# Nanobody interactions with a loop-rich surface of a bacterial transglutaminase

The binder covers a surface built mostly from loops on a transglutaminase from Betaproteobacteria. Hydrophobic side chains lie beside exposed backbone, with charged residues nearby.

Target sequence: MEQTLKTRFGQKPLQVFQAWRQTVAGARGLSDSARMEAINNFFNRNMAFVDDQILWGEVDYWATPLESIGKGGGDCEDFAIAKYFSLLEAGVDNAKLRLTYVKARIGGPESSVTQAHMVLTYYATPQAEPLVLDNLIGEIRPASRRPDLIPVFSFNRDGVYVPGATTASVDRLSRWKNLLQRMQQQGYYP

Starting nanobody (VHH) sequence: QVQLVESGGGLVQAGGSLRLSCAASGSFSDIITMGWYRQAPGKQREVVATSGRGGVTAYADSVKGRFTISRDNDKNTVDLQMNNLKPEDTADYYCRAMVRGRDGYISYYWGQGTQVTVSS

Computed backbone of the complex, before any changes:
């Protein structure tokens, strides 16, 4: 991973990369709650969020955690993906984590305006209310305290999770497969 | 419920400097990001620079090394220091904030804009 980072992105992101590796390694000995706090805070503090893909020069591309650290930032999908794989590496069970596409209601509870957004959701048990890890809010909140988010579908390495299973993004599924392939080439182990 | 007021625009010679300022006021729980956008005549509005929580910043390639965004969370202000200005920087400059309201919802606010003209 480090050599790939240096080759593709130079020396500038090296300090953040080393901090990332230390954060993930340190989280292995923690509870899931402490793992989520450490990893959510790491990415929210160390990656620049821009909701305009023009600044990042990539449209409809999902970055690996290495690529997001190398670039110094990303959009909401890049944050969610980086947290997901970092938590898996830290020892969180995949069955507890989902990448969740939402419609975020903008401007208040009576607004008709929504915006596509992605968050990471954590289920302590299959029946539990999920906790939401979001790049827009530093606090990890249960879904009932995020009434602005209307879930559309979610997925992880096991498959797709939604009532009435949507195929709304076959292209996003292709991006998922491409992402997984690039992670293996970068030295990640699933 | 949130107002953004820009200041600091004007006419400047190429190679000169200007400092834009934007102050946020009103009712909110948190300001998630503040940033600067610009729109030149006949062009689409584009992002110039953003500043998020923890002081992490991002810049358009066209302004890197010349412009510096800074944010003061105590005053709820964001400034854009523009150095080595070029005629192609001529535009209306807009402040934008992504805000979490006291109702827990995310909202976007725009300022009225401030004109920057860079003469050759």
């Amino acid at each position: 991973m480090e050599q790939t980072l240096k080759t593709r992105f130079g020396q500038k992101p090296l300090q953040v990369f080393q901090a990332w590796r230390q954060t993930v390694a340190g989280a292995r000995g923690l509870s899931d709650s402490a793992r989520m706090e450490a990893i959510n805070n790491f990415f929210n503090r160390n990656m620049a969020f821009v909701d305009d893909q023009i600044l990042w020069g990539e449209v409809d591309y999902w970055a690996t955690p290495l690529e997001s650290i190398g670039k110094g930032g990303g959009d909401c999908e890049d944050f969610a993906i980086a947290k997901y794989f970092s938590l898996l590496e830290a020892g969180v069970d995949n069955a507890k984590l989902r990448l969740t596409y939402v419609k975020a209601r903008i401007g208040g509870p009576e607004s008709s305006v929504t915006q596509a957004h992605m968050v990471l959701t954590y289920y302590a048990t299959p029946q539990a209310e999920p906790l939401v890890l979001d790049n827009l809010i530093g606090e990890i909140r249960p879904a009932s305290r995020r009434p602005d988010l209307i879930p559309v579908f979610s997925f992880n390495r096991d498959g797709v999770y939604v009532p009435g299973a949507t195929t709304a993004s076959v292209d996003r599924l292709s991006r998922w497969k491409n992402l997984l392939q690039r992670m293996q080439q970068q030295g990640y182990y699933p | 419920q949130v107002q953004l007021v820009e200041s600091g625009g004007g006419l400047v010679q190429a190679g000169g400097s200007l400092r834009l300022s934007c102050a946020a006021s009103g009712s909110f729980s948190d300001i998630i990001t503040m940033g600067w956008y610009r729109q030149a005549p006949g062009k689409q509005r584009e992002v110039v620079a953003t500043s998020g929580r923890g002081g992490v910043t991002a810049y358009a390639d066209s302004v890197k090394g010349r412009f510096t965004i800074s944010r003061d969370n105590d005053k709820n202000t964001v400034d854009l220091q523009m150095n080595n200005l070029k005629p192609e920087d001529t535009a209306d400059y807009y402040c934008r904030a992504m805000v979490r309201g006291r109702d827990g919802y995310i909202s976007y606010y725009w300022g009225q804009g401030t004109q920057v003209t860079v003469s050759s």

All structures and outcomes described here are computational predictions, untested by experiment. Numbering is sequential along each chain and follows no antibody scheme. Each candidate derives from the parent sequence, meaning the best design so far, and is compared with it. Swaps are carried forward only where stated.

## The CDR2 and CDR3 contact surfaces

The predicted consequence of A58V with Y108D is weakened binding. In binder CDR2, valine turns glancing contacts with target A48 and V50 into packing. In CDR3, aspartate gives up the tyrosine's packing against target I106 and Q115 and its hydrogen bond to Q115, and the pose shifts. Losing the ring is a plausible cause, although the swaps are not separated here.

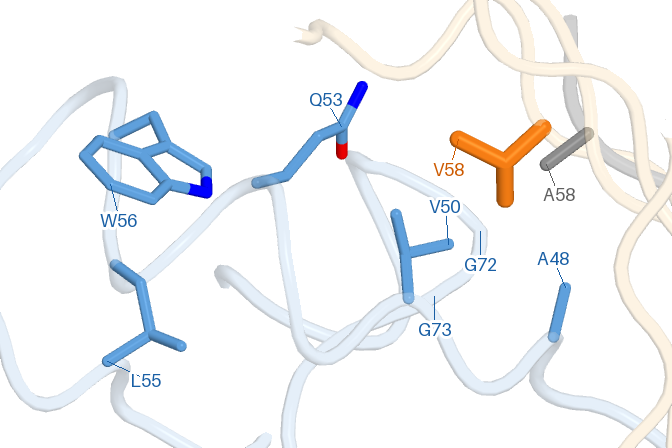
A58V is shown near target A48, V50 and L55, with the old side chain gray, the new one orange and target residues blue. Here and below, any dashes link polar atoms that lie close in one sampled model; the text counts only contacts that most of the models share.

The modelled affinity conferred by Y59R with M98P trails that of the parent sequence by a wide margin. No reliable bound arrangement emerges. In the parent, binder Y59 makes no consistent target contact, whereas M98 rests on target F49 and L136. Proline lacks methionine's hydrophobic reach and constrains the backbone, so it may disrupt CDR3, though Y59R could also contribute.

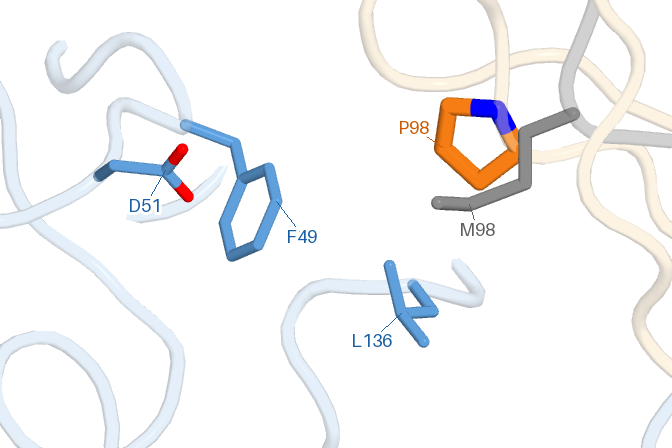
M98P is shown with target F49, D51 and L136.

I106W likely leaves complex formation unaffected. This CDR3 residue keeps its packing against target I106 and its main-chain hydrogen bond with target G107, while the indole also reaches target A104, H117 and L136. The site appears to have room for a larger hydrophobic group without rewarding it.

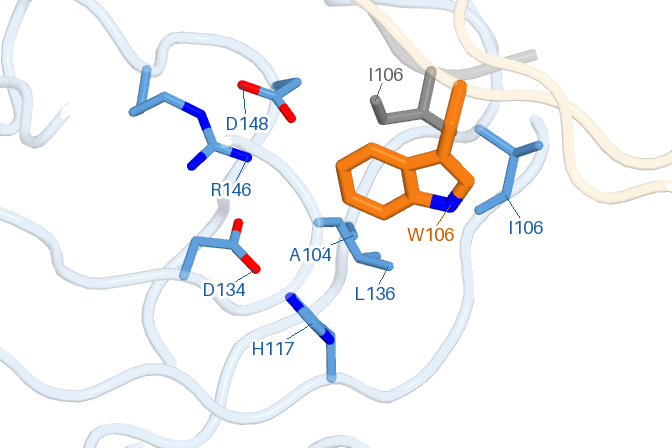
I106W is shown among target A104, I106, H117 and L136.

The computed consequence of R96K with D103S, both in CDR3, is preserved binding. Lysine keeps the positive charge and the salt bridge to target D51. Binder D103 only grazes target G108 and P109, so little seems to be lost when serine makes no lasting contact.

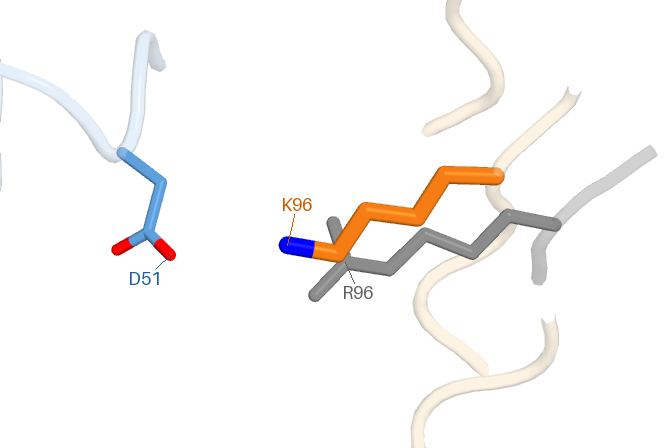
R96K is shown beside target D51.

## CDR3 along the target's glycine-containing loop

The predicted affinity conferred by Y108Q falls below that of the parent sequence. Glutamine only brushes target I106 and reproduces neither the packing nor the hydrogen bond with target Q115. Binder I106 also moves its packing from target I106 to I137. This isolated swap suggests that, in this parent, the tyrosine helps seat CDR3.

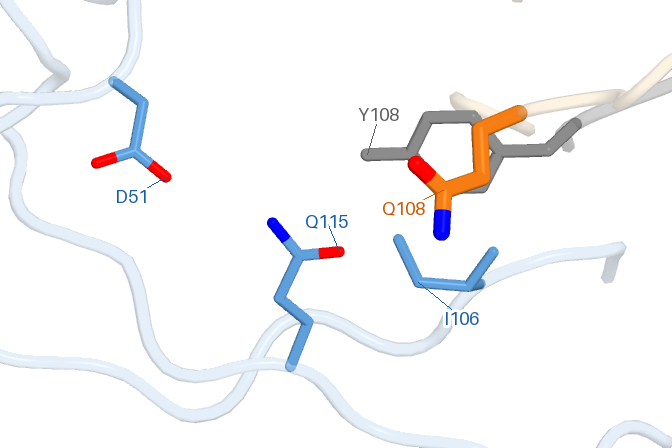
Y108Q is shown with target D51, I106 and Q115.

Y105M with S107L is expected to strongly disfavor complex formation. The candidate cannot be placed on the target with confidence. In the parent, binder Y105 lies against target R105, G108, P109 and D148, while S107 skims target I106 and G107. Flexible methionine may be a poor substitute for a flat ring on this surface, but leucine's share of the loss is unknown.

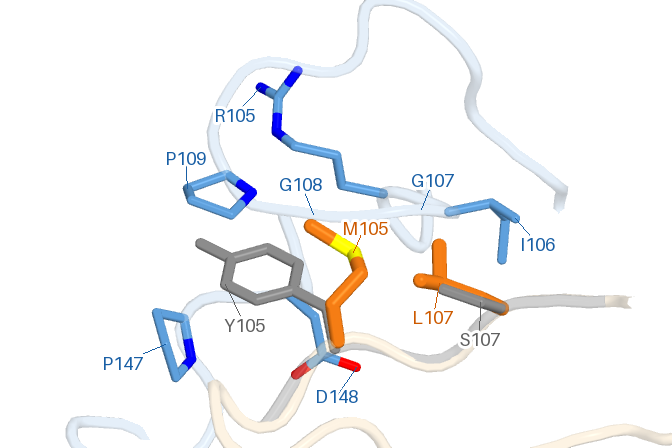
Y105M and S107L are overlaid on the parent's pose near target R105, G107, G108, P109 and D148.

The modelled consequence of R96Y with Y108F is greatly weakened binding, again without a dependable pose. The first swap removes the charge that pairs with target D51. The second keeps a ring but deletes the hydroxyl, the probable hydrogen-bonding partner of target Q115. Losing both polar interactions may be more than this parent tolerates.

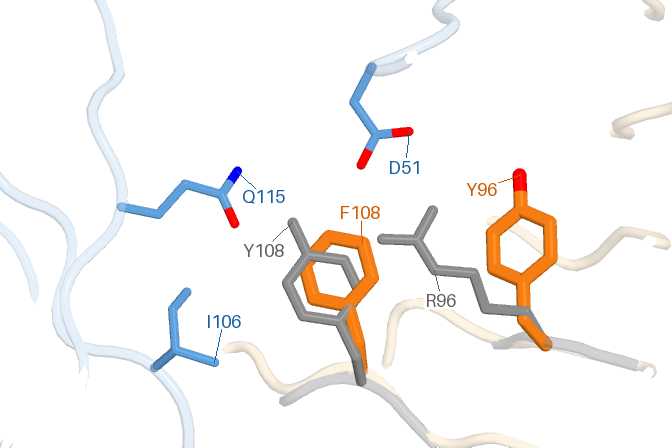
R96Y and Y108F are overlaid on the parent's pose beside target D51, I106 and Q115.

The predicted affinity conferred by S107Y exceeds that of the parent sequence. Where serine hardly reaches target I106 and G107, tyrosine packs against target G107 and G108. Glycines leave their backbone accessible, and an aromatic ring can cover it, which plausibly explains the gain. S107Y is carried forward.

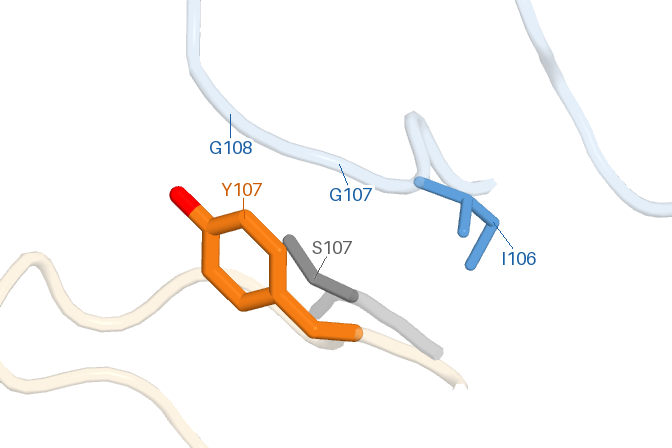
S107Y is shown alongside target I106, G107 and G108.

## Charged residues facing CDR3

R96Y alone likely disfavors complex formation. The salt bridge to target D51 disappears, and tyrosine finds no stable contact in its place. New packing between binder framework V47 and target I54 apparently fails to compensate.

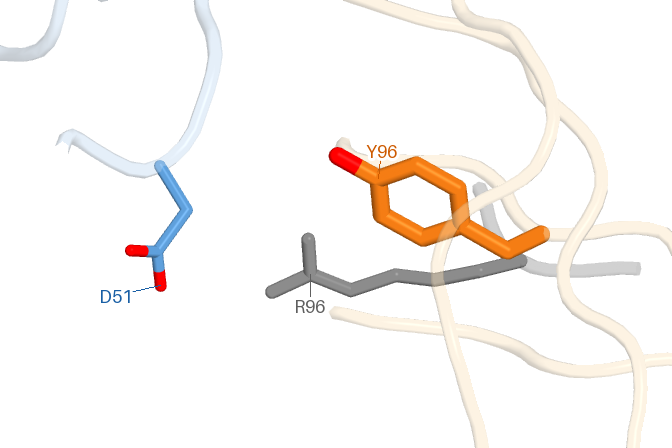
R96Y is shown beside target D51.

The computed consequence of R100H with G104D is strengthened binding. Binder R100 packs against target I137 but places a positive charge near target R141; histidine keeps the packing while probably remaining mostly neutral. Binder G104 scarcely meets target I137, whereas aspartate forms a salt bridge with target R141. Binder I106 also gains contact with target I137, and binder V47 loses contact with target L55. Relieved repulsion and new attraction may both help, though their contributions cannot be separated. Both swaps enter the parent sequence.

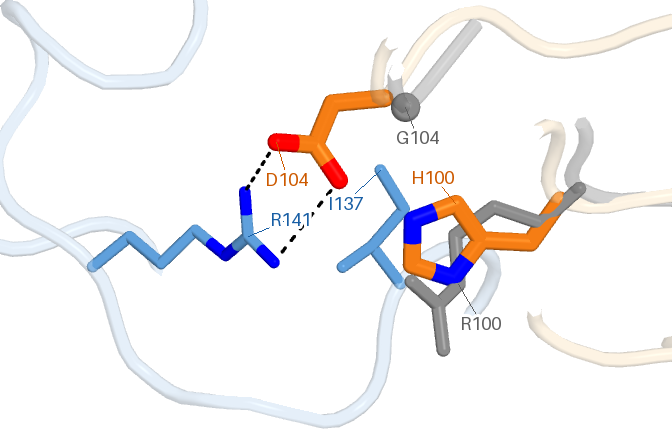
R100H and G104D are shown with target I137 and R141.

The expected affinity conferred by R96K alone roughly equals that of the parent sequence. Lysine loses arginine's hydrogen bond to the backbone of target D51 but retains the salt bridge, and binder V47 regains target L55. Charge thus seems more important here than arginine's particular shape.

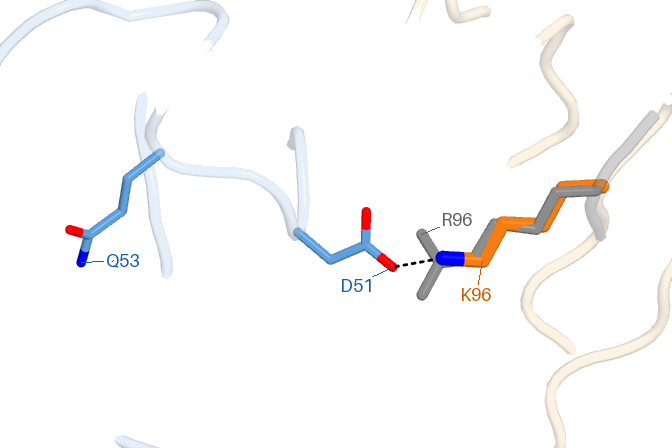
R96K is shown near target D51 and Q53.

## CDR2 and the far end of CDR3

V56A with A58V likely favors complex formation. Alanine at binder position 56 retains target M47 and A48 while releasing N46. At position 58, valine replaces marginal contacts with packing against target V50 and L55. Binder T50 now meets target V50, and binder G54 forms a main-chain hydrogen bond with target R45, suggesting that redistributed bulk lets CDR2 settle more closely.

The gain comes even though binder R96 loses its salt bridge, binder I106 leaves target I137, and binder K64 approaches the like-charged target K71. Both swaps are carried forward. A58V earlier accompanied a loss when paired with Y108D, which illustrates why a swap cannot be judged from one combination.

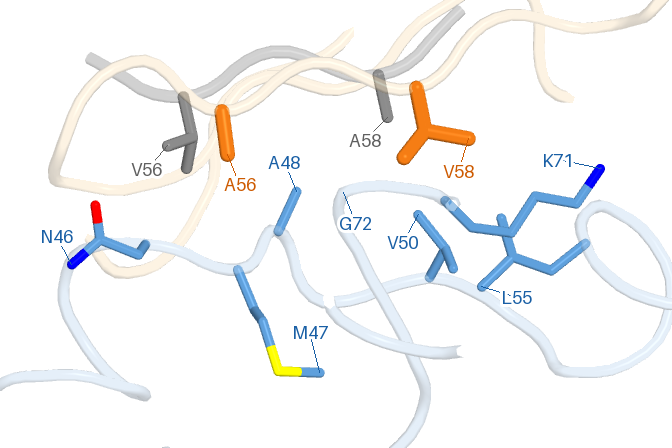
V56A and A58V are shown with target N46, M47, A48, V50 and L55.

The predicted consequence of Y107S with Y108D is preserved binding. Serine keeps only faint contacts with target I106, G107 and G108, and aspartate loses the interactions with target I106 and Q115. Binder I106 regains target I137, but the contacts do not explain this tolerance, since both tyrosines mattered earlier. The intervening swaps may have reduced reliance on them. The parent keeps both rings.

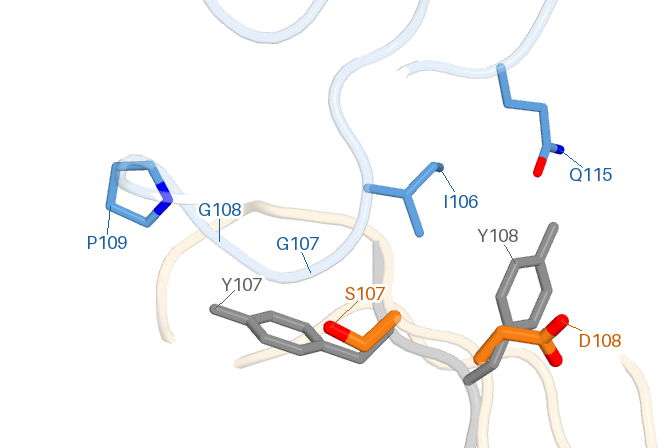
Y107S and Y108D are shown near target I106, G107, G108 and Q115.

The modelled affinity conferred by G52Y with A56G about matches that of the parent sequence. Binder G52 only grazes target A48, whereas tyrosine packs against target N44, F49, F79 and N135 and hydrogen-bonds to the N135 backbone. Glycine at position 56, however, retains little contact with target M47 and A48. The binder also loses the G54 hydrogen bond, T50 packing on target V50 and V58 packing on target L55. Gains and losses may cancel.

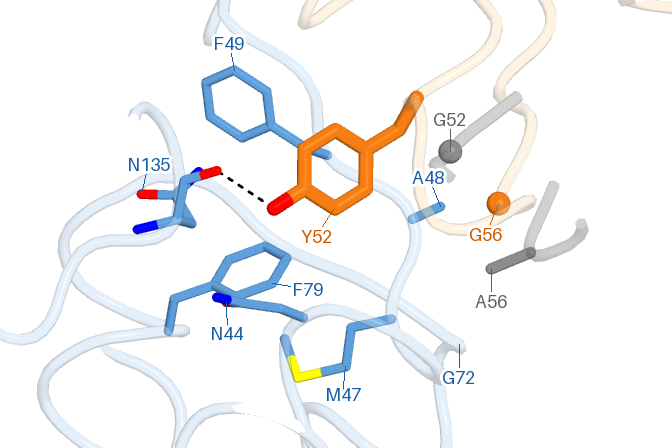
G52Y and A56G are shown among target N44, M47, A48, F49, F79 and N135.

G52D is predicted to sharply disfavor complex formation. Aspartate sits loosely by target M47, A48 and F49, whose nonpolar side chains offer its charge no partner. Binder R53 and G54 lose their hydrogen bonds to the backbone of target N135 and R45, respectively, and binder T50 leaves target V50. Because tyrosine is accommodated here, at least alongside A56G, charge is a likelier cause than size.

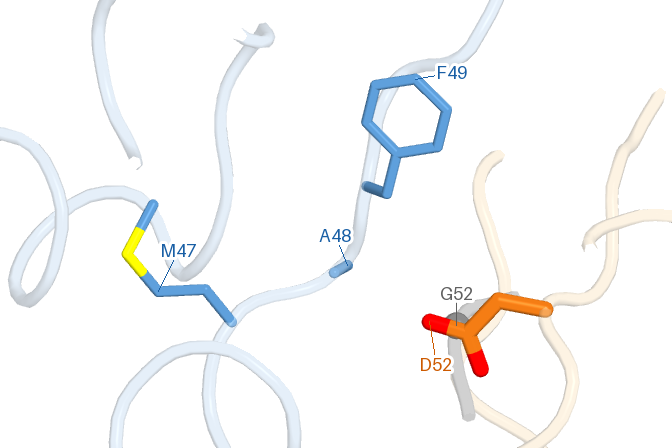
G52D is shown with target M47, A48 and F49.

## The surface around target L136

The computed consequence of I106V is essentially unchanged binding. Valine keeps the packing against target I106 and L136 and the main-chain hydrogen bond with target G107. Binder R96 recovers its salt bridge, while binder T50 loses target V50. Together with I106W, this suggests that the position accepts hydrophobic side chains of quite different sizes.

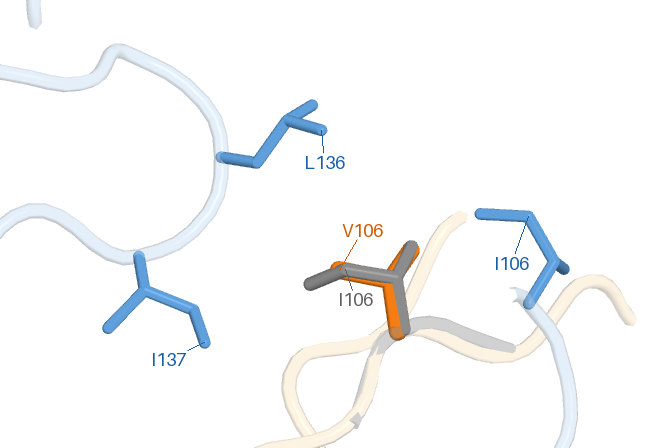
I106V is shown beside target I106, L136 and I137.

The predicted affinity conferred by I32W falls far short of that of the parent sequence. Isoleucine in CDR1 rests on target L136; tryptophan adds target N44 and G138 and a hydrogen bond to the backbone of target N135. However, binder R53 loses its own bond to that residue, binder T33 leaves target F49, and binder T50 leaves target V50. The bulky ring may win its contacts by displacing its neighbors.

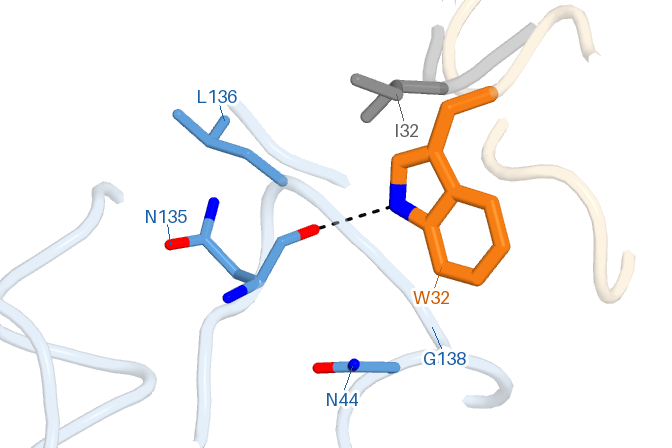
I32W is shown with target N44, N135, L136 and G138.

## The assembled interface

The best design overall carries V56A, A58V, R100H, G104D and S107Y. Its interface is confidently modelled, and its predicted binding is far better than that of the starting nanobody.

Final sequence: QVQLVESGGGLVQAGGSLRLSCAASGSFSDIITMGWYRQAPGKQREVVATSGRGGATVYADSVKGRFTISRDNDKNTVDLQMNNLKPEDTADYYCRAMVHGRDDYIYYYWGQGTQVTVSS

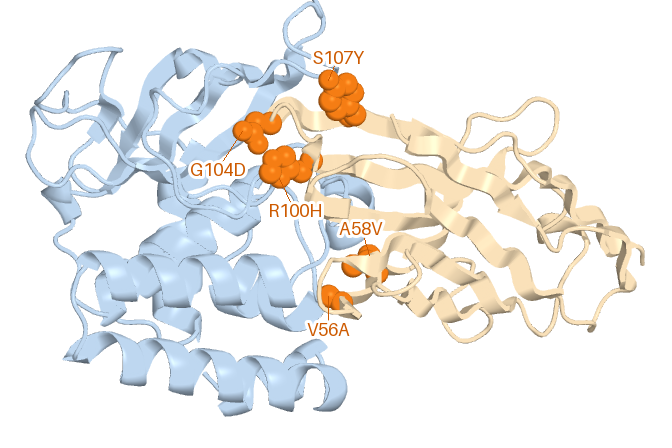
The final complex is shown with the target pale blue, the binder pale orange and side chains that differ from the start as orange spheres.

The predictions favor a binder that covers target F49 and L136 with hydrophobic side chains, as M98 and I32 do. In CDR2, they favor a small residue at position 56 paired with valine at 58, with R53 and G54 hydrogen-bonded to target backbone. In CDR3, they favor histidine at 100 paired with an acidic residue at 104, facing target R141, and a hydrophobic residue at 106 whose main chain bonds to target G107. Tyrosines at 105, 107 and 108 cover the adjoining surface, although the last two can be replaced together in the final design. Arginine and lysine serve alike at 96, even though the salt bridge is absent from the final model.

The predictions argue against aspartate at binder position 52, tryptophan at 32 and tyrosine at 96. With less certainty, because they come from paired swaps, they also discourage proline at 98 and loss of the ring at 105. Added contacts are not enough by themselves, and each must be weighed against the packing and backbone hydrogen bonds it displaces.